# Editing a nanobody against a DUF503 domain-containing protein

The target was a DUF503 domain-containing protein from an Armatimonadota bacterium.

Target sequence: MRPLPGRLLSRPVATVGVLELTFRLEGCRSLKAKRQVLRSLIDRLRHRYEVSVAELEHQDAWDLTTIGVAVISANATLVRRMLDDLVDYADGSTDAELIEVHTELFGAGD

Starting nanobody, numbered sequentially along the chain: QVQLVETGGGLVQPGGSLRLSCTASGFDLSIGFTTWYRQAPGKQRELVAVILSRGNRTNYTDSVRGRFTISRDNTKNMVYLQMNSLKPEDTAVYYCNVVGGSSWGQGTQVTVSS

Backbone model:
Amino acid sequence: MRPLPGRLLSRPVATVGVLELTFRLEGCRSLKAKRQVLRSLIDRLRHRYEVSVAELEHQDAWDLTTIGVAVISANATLVRRMLDDLVDYADGSTDAELIEVHTELFGAGD
Amino acid sequence: QVQLVETGGGLVQPGGSLRLSCTASGFDLSIGFTTWYRQAPGKQRELVAVILSRGNRTNYTDSVRGRFTISRDNTKNMVYLQMNSLKPEDTAVYYCNVVGGSSWGQGTQVTVSS
């Protein structure tokens, strides 16, 4: 049963988390090779997690990429755990060097 | 809302050691990852190390691998960065950050002087 509108909720029931990961692809020498690595990682993230994911920056560079991920969940603690899992999985799924991690959490009314 | 405090910096000779500490008020460091960054004058802030909440998963930027060790003490709600074999190029202000942290602390100055 859904809560009644208005006065039953004092804060949002959902939290949005944003994660940006920047990797250096040591030894990568073409955009074709980069796209293969990147597509594989993005596809695995999408299938493993309920997330939106895309390359955000460095599309013209063959040795650098910034991947963005957005997640939504019922509470902030769960979002934090999901972001931890995402970083762990992404970092462990590639030989590329993680050089930057950026996160933000959003909730309505906060 | 998250208040991060970095301590343990100082002046040290090349080859020396320091241990940095990160504490957080209003935030449970056992949930989610914690990162250390550093920023030298005139340079961009760079990632140094990350510790993930699962298992003993850690990672380091190549320039510090084998010399620095990130660790976590969940009973004290603290994260540490043990820095050994310090070099002049490690001179910087060091900052910790956490999942969902949008603000940086004051940092702690590390100066390696030859």

All structures here were computer models, and every effect on binding was predicted from them rather than measured.

## V98Q

The first mutant replaced the binder's Val98, a CDR3 residue that only grazed the target's Thr103, with glutamine. Predicted binding was far weaker than for the starting design, and no reliable complex emerged. So slight a contact could not explain this, though valine may have helped support the loop.

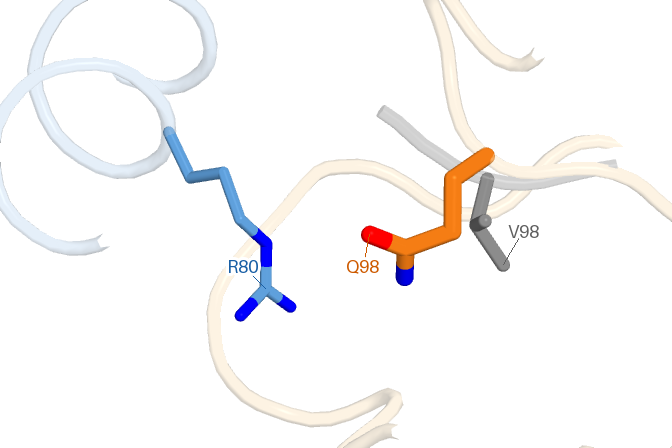
V98Q overlaid on the earlier pose near target Arg80, with the old side chain gray, the new one orange and target residues blue. The close-ups each come from a single predicted structure, whose polar contacts are dashed; the discussion ignores those that don't recur across predictions.

## V99P

Next along CDR3, Val99 packed against the target's Arg80 and Leu83. Changing it to proline placed the mutant above the starting design in predicted binding, making it the best design so far.

Pro99 packed against Arg80 and the target's Thr103, and its backbone formed a hydrogen bond to Arg80. The Leu83 contact disappeared, as did packing between the binder's Phe33 and the target's Asp84. Proline restricts backbone motion, so it may have held the loop in a shape suited to this surface.

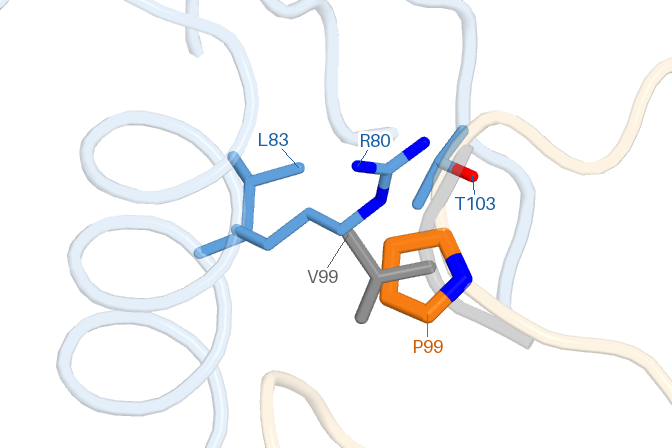
V99P with target Arg80, Leu83 and Thr103.

## S53K

Ser53 in CDR2 made two hydrogen bonds to the target's Asp84, one through its backbone. The lysine mutant was predicted to underperform the best design so far by a wide margin and had no convincing bound pose. A positive charge might seem a natural partner for aspartate, but lysine was probably too long for such close quarters.

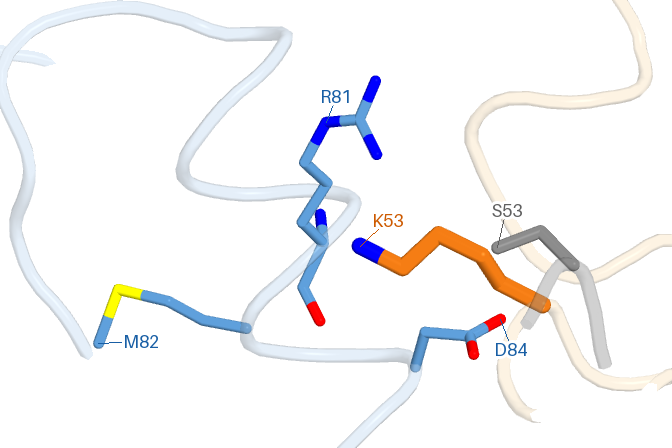
S53K overlaid on the earlier pose, with target Arg81, Met82 and Asp84.

## R57A

Arg57 in CDR2 formed salt bridges with the target's Asp88 and Asp91. It also packed against Asp88 and hydrogen-bonded to its backbone. Following the edit to alanine, the binder was expected to bind much less tightly, and it could not be placed with confidence. A methyl group offers neither charge nor reach, so both aspartates presumably lost their partner.

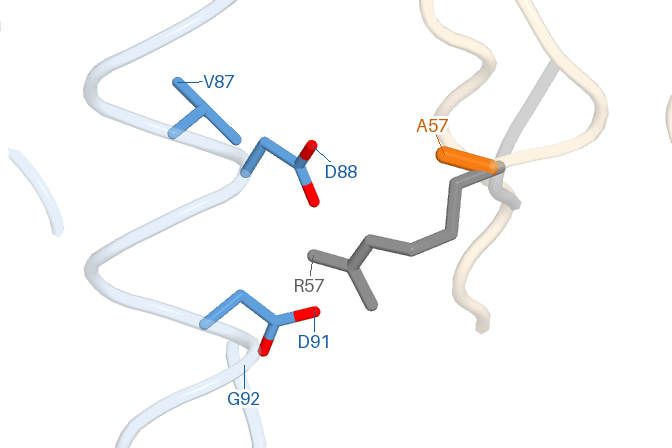
R57A overlaid on the earlier pose, with target Val87, Asp88, Asp91 and Gly92.

## I31Q

Ile31 in CDR1 rested against the target's Thr77 and Arg80. Taken on its own, glutamine here appeared to strongly disfavor predicted binding, leaving no dependable model of the complex. The compact, nonpolar shape of isoleucine probably fitted this spot better than a flexible chain ending in an amide.

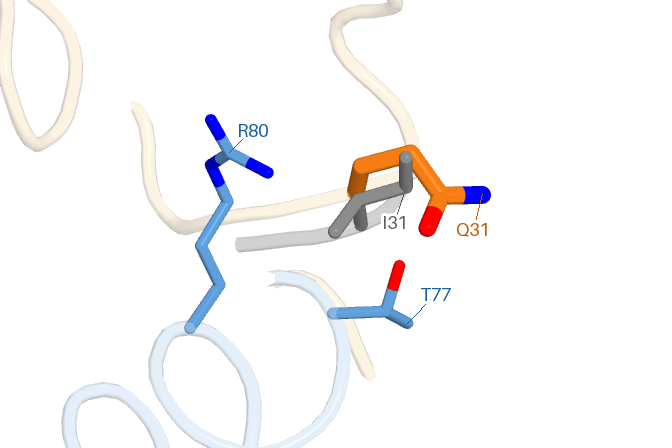
I31Q with target Thr77 and Arg80.

## L52Q

Leu52 in CDR2 lay against a target helix, touching Asp84, Val87 and Asp88. When glutamine was modeled there, the complex was greatly destabilized and its arrangement became uncertain. Leucine likely covered Val87 and the carbon portions of the aspartates, a job for which a polar amide is poorly suited.

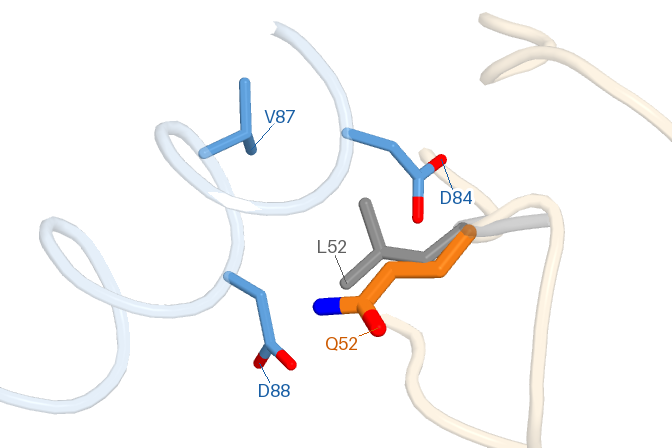
L52Q overlaid on the earlier pose, with target Asp84, Val87 and Asp88.

## F27W

This mutant enlarged Phe27, a CDR1 residue packed against the target's Arg80, to tryptophan. Its predicted binding strength was lower than for the best design so far.

Trp27 still touched Arg80, but the binder's Pro99 lost both its packing and its backbone hydrogen bond to that arginine. The larger ring may have disturbed a target side chain that CDR1 and CDR3 shared.

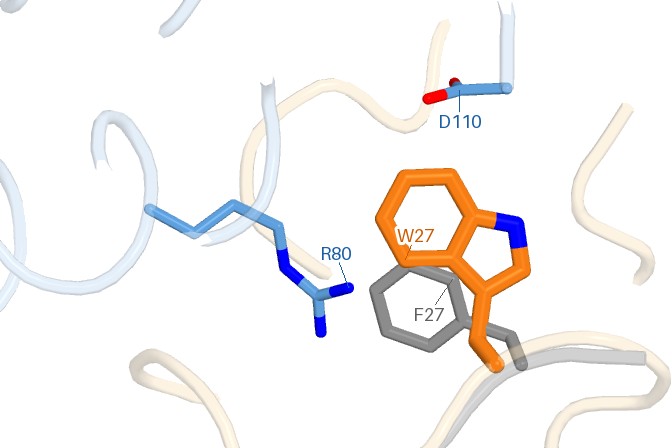
F27W with target Arg80 and Asp110.

## G100S

The backbone of Gly100 in CDR3 hydrogen-bonded to Thr103 on a target strand. The prediction for serine placed it below the best design so far.

Ser100 lost that bond and only brushed the target's Arg80 and Thr103, while the binder's Pro99 stopped packing against Arg80. Glycine can adopt backbone angles that other residues resist, and the loop may have needed that freedom to meet the strand.

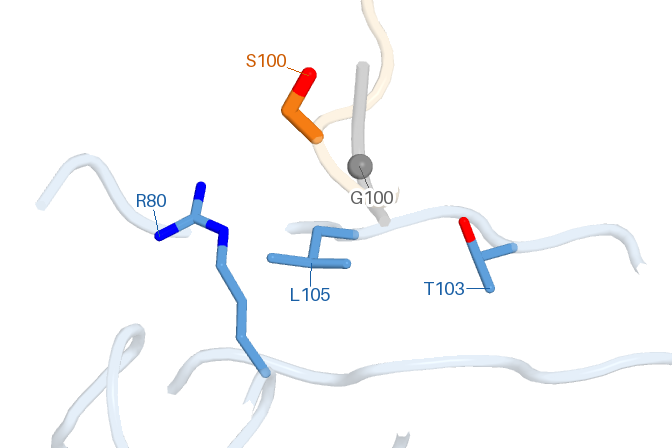
G100S with target Arg80, Thr103 and Leu105.

## L52S

Serine was tried in place of the binder's Leu52, which covered the target's Asp84, Val87 and Asp88. In the prediction, this mutant greatly underperformed the best design so far and found no clear binding position. Serine is small as well as polar, so it probably left the patch uncovered. Together with the glutamine result, this suggested a need for nonpolar bulk.

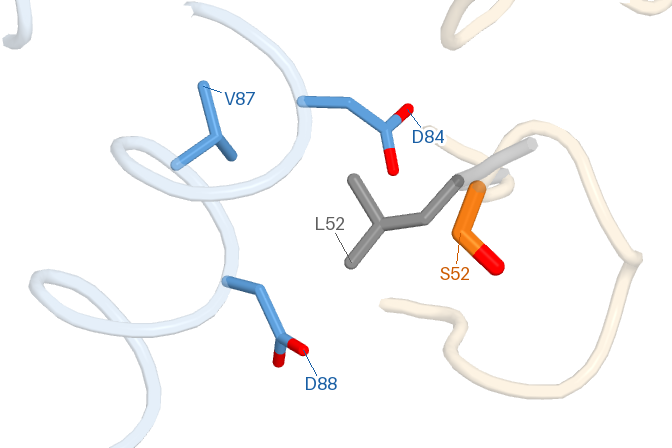
L52S overlaid on the earlier pose, with target Asp84, Val87 and Asp88.

## G32D

Gly32 in CDR1 made only glancing contact with the target's Arg80 and Asp84. With aspartate in its place, the binder was expected to hold the target far less tightly, and no trustworthy pose was found. Any attraction to Arg80 may have been outweighed by crowding or by strain in a loop shaped around glycine.

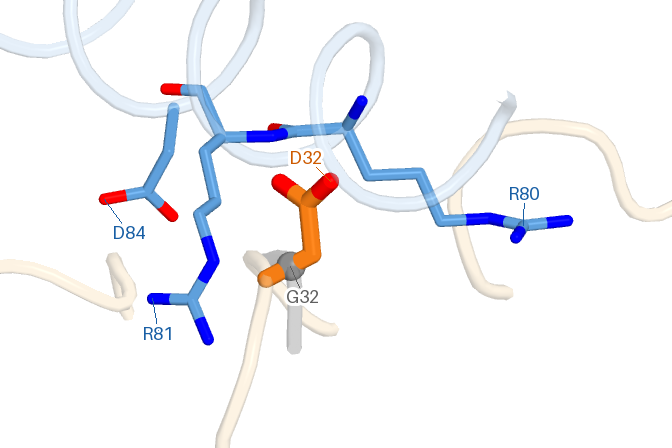
G32D overlaid on the earlier pose, with target Arg80, Arg81 and Asp84.

## F27V

The binder's Phe27, which leaned on the target's Arg80, was shortened to valine. In the model, this edit appeared roughly binding-neutral, and phenylalanine was retained. Val27 still packed against Arg80. An aromatic ring therefore seemed unnecessary, and the position tolerated a smaller nonpolar residue better than a larger one.

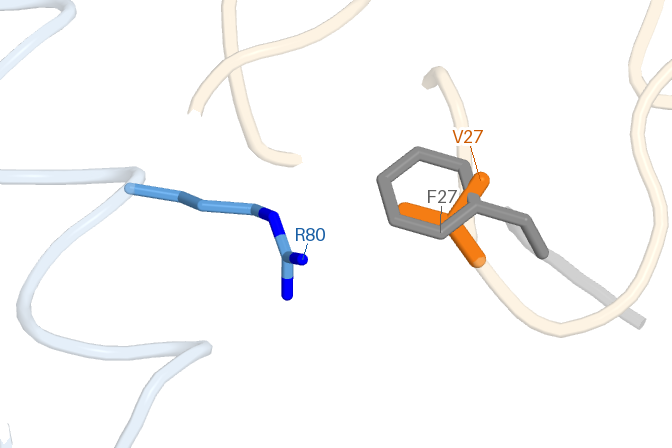
F27V with target Arg80.

## S53V

Valine replaced the binder's Ser53, whose side chain and backbone both hydrogen-bonded to the target's Asp84. When this was modeled, the complex was stabilized, and V99P+S53V became the best design so far.

Val53 kept the backbone bond and packed against Asp84 in place of the side-chain bond. Elsewhere, the binder's Ile31 lost contact with the target's Thr77, and the binder's Phe33 lost its backbone hydrogen bond to Asp84. Valine may have filled the space more snugly than serine while staying much shorter than lysine. A hydrogen bond that water can also supply is often worth little.

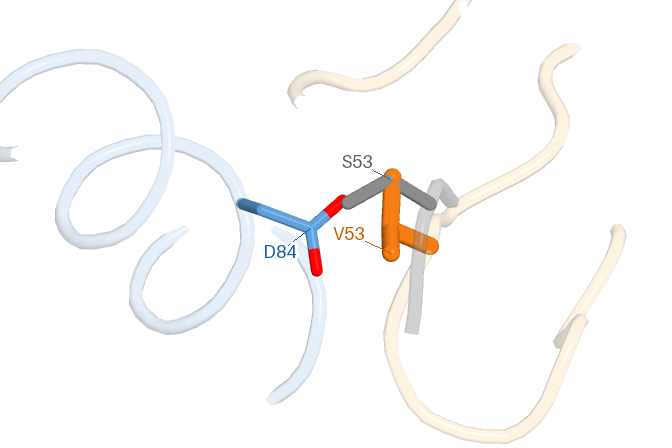
S53V with target Asp84.

## P99Y

The binder's Pro99 packed against the target's Arg80 and Thr103, with a backbone hydrogen bond to Arg80. With tyrosine there, predicted binding was far weaker than for the best design so far, and the model settled on no reliable complex. Valine and proline had both fitted, so the large ring probably exceeded the available room.

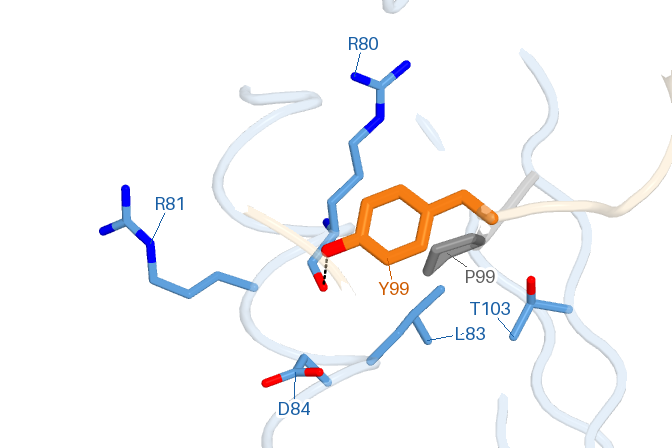
P99Y with target Arg80, Arg81, Leu83, Asp84 and Thr103.

## L52E

This mutant put glutamate at the binder's Leu52, which sat against the target's Asp84, Val87 and Asp88. The prediction placed it far below the best design so far, without a credible pose. Like glutamine and serine, glutamate gave up nonpolar surface, and its negative charge was probably also repelled by the two aspartates.

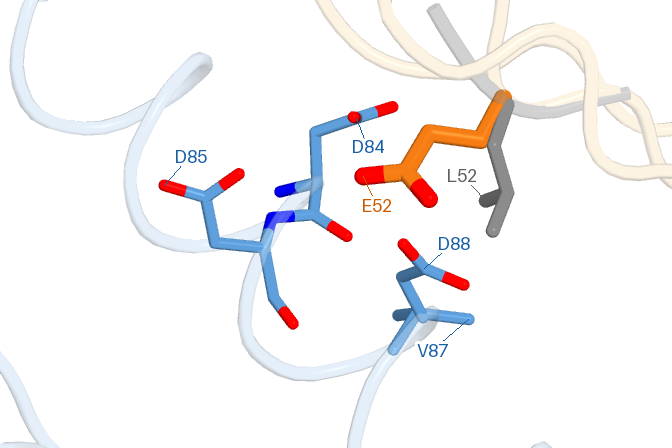
L52E overlaid on the earlier pose, with target Asp84, Asp85, Val87 and Asp88.

## G32K

Lysine replaced the binder's Gly32, which had only skimmed the target's Arg80 and Asp84. Its modeled binding fell far short of the best design so far, and its placement on the target was uncertain. Since both charges had now fared badly, the likelier problem was adding a side chain at all, although no neutral residue was tested.

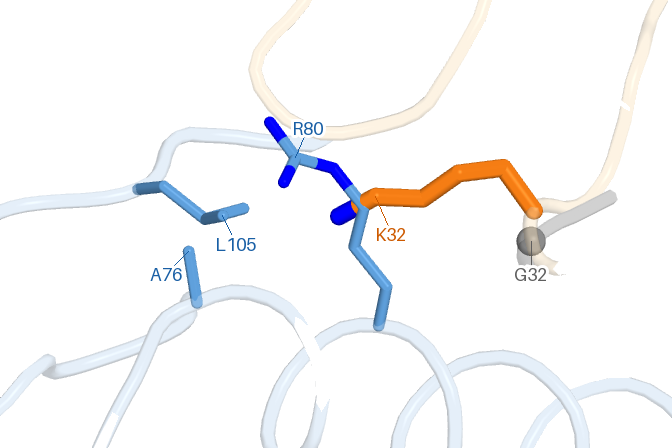
G32K overlaid on the earlier pose, with target Ala76, Arg80 and Leu105.

## R57Y

The binder's Arg57 formed salt bridges with the target's Asp88 and Asp91 and hydrogen-bonded to the Asp88 backbone. After the edit to tyrosine, much looser binding was predicted, with no well-defined complex. Tyrosine offers size and a hydrogen-bond donor, but these apparently could not replace a positive charge shared between two acids.

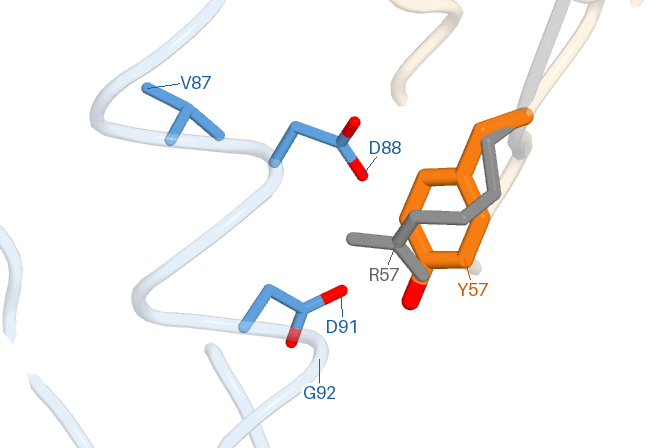
R57Y overlaid on the earlier pose, with target Val87, Asp88, Asp91 and Gly92.

## I31W

By this stage, the binder's Ile31 packed only against the target's Arg80. Taken on its own, tryptophan here appeared to heavily disfavor computed binding.

Trp31 packed against the target's Arg81 instead, and the binder's Pro99 lost its contact with the target's Thr103. The bulky ring may have shifted how the nanobody sat. With glutamine also unfavorable, this position seemed to need both modest size and nonpolar character.

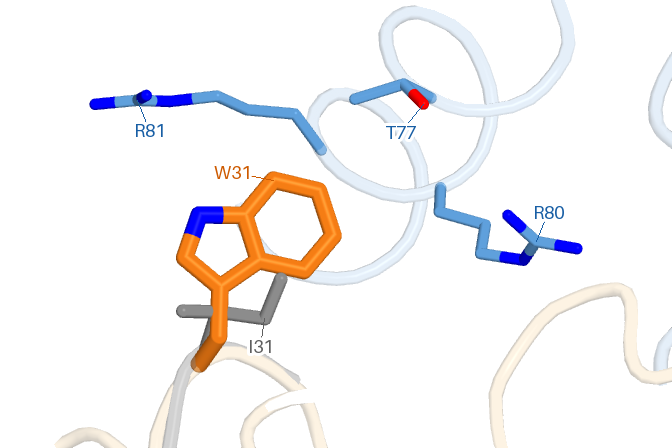
I31W with the old binder overlaid on the new pose, showing target Thr77, Arg80 and Arg81.

## N59I

Asn59 in CDR2 hydrogen-bonded to the target's Asp91. When isoleucine was modeled in its place, the complex was stabilized, and V99P+S53V+N59I became the best design so far.

Ile59 packed against the target's Asp91 and Leu98. The original hydrogen bond was gone, as was one between the binder's Thr61 and the target's Glu97. Covering the nonpolar Leu98 probably repaid those losses, especially as Asp91 still had the binder's Arg57 for a partner.

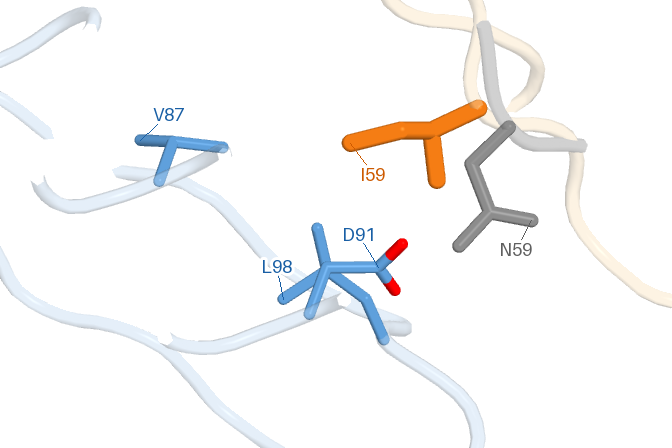
N59I with target Val87, Asp91 and Leu98.

## R57N

Asparagine replaced the binder's Arg57, which still formed salt bridges with the target's Asp88 and Asp91. Predicted binding strength was much lower than for the best design so far, and no dependable pose emerged. Asparagine is polar but short and neutral. As with alanine and tyrosine, the missing positive charge was the likely cause.

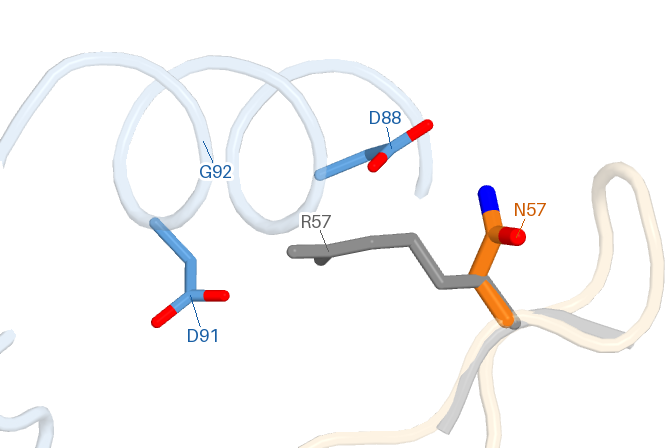
R57N overlaid on the earlier pose, with target Asp88, Asp91 and Gly92.

## The final design

The best design overall was V99P+S53V+N59I. It was predicted to bind far better than the starting nanobody, and its interface was modeled with confidence.

Final sequence: QVQLVETGGGLVQPGGSLRLSCTASGFDLSIGFTTWYRQAPGKQRELVAVILVRGNRTIYTDSVRGRFTISRDNTKNMVYLQMNSLKPEDTAVYYCNVPGGSSWGQGTQVTVSS

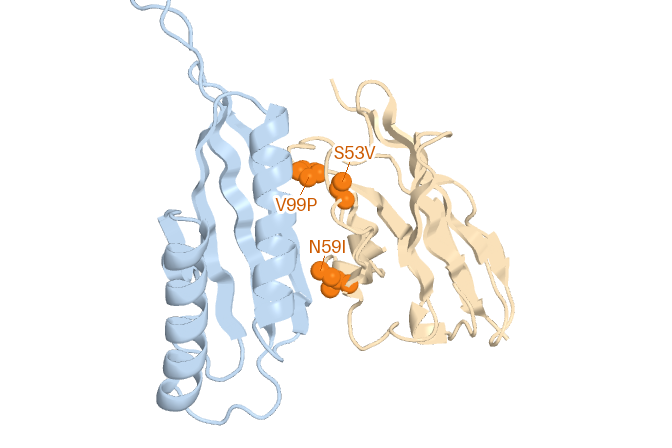
The whole final complex, with the target pale blue, the binder pale orange and the side chains that differ from the start as orange spheres.

## What the predictions favored for this target

Along the target helix running from Arg80 to Asp91, the predictions favored nonpolar packing, even against charged residues, plus one well-placed positive charge. The binder's Arg57 supplied that charge to the target's Asp88 and Asp91, and every neutral replacement was very costly. The binder's Leu52 covered the target's Asp84, Val87 and Asp88, where polar and acidic substitutes were strongly disfavored. At binder positions 53 and 59, valine and isoleucine improved on polar residues despite giving up hydrogen bonds, while the long lysine at 53 did badly.

Around the target's Arg80, the models preferred restraint in size: isoleucine at binder position 31, phenylalanine or valine at 27, and proline at 99. The edits to avoid were tryptophan at 27 or 31, glutamine at 31 and tyrosine at 99. They also favored keeping the binder's Gly32, Val98 and Gly100, which showed that a residue with little side-chain contact can still matter.

The remaining contacts were never tested by an edit. The binder's Phe33 packed against the target's Leu83, Asp84, Val87, Val101 and Thr103, and its Arg54 made a backbone hydrogen bond to Asp84. From the framework, Leu47 covered the target's Leu98 and Ile99, Tyr37 hydrogen-bonded to the backbone of the target's Val101, and Asp62 made a backbone hydrogen bond to the target's Glu97 despite their like charges. Overall, the predictions favored keeping the arginine and the loop glycines while fitting compact nonpolar side chains around them.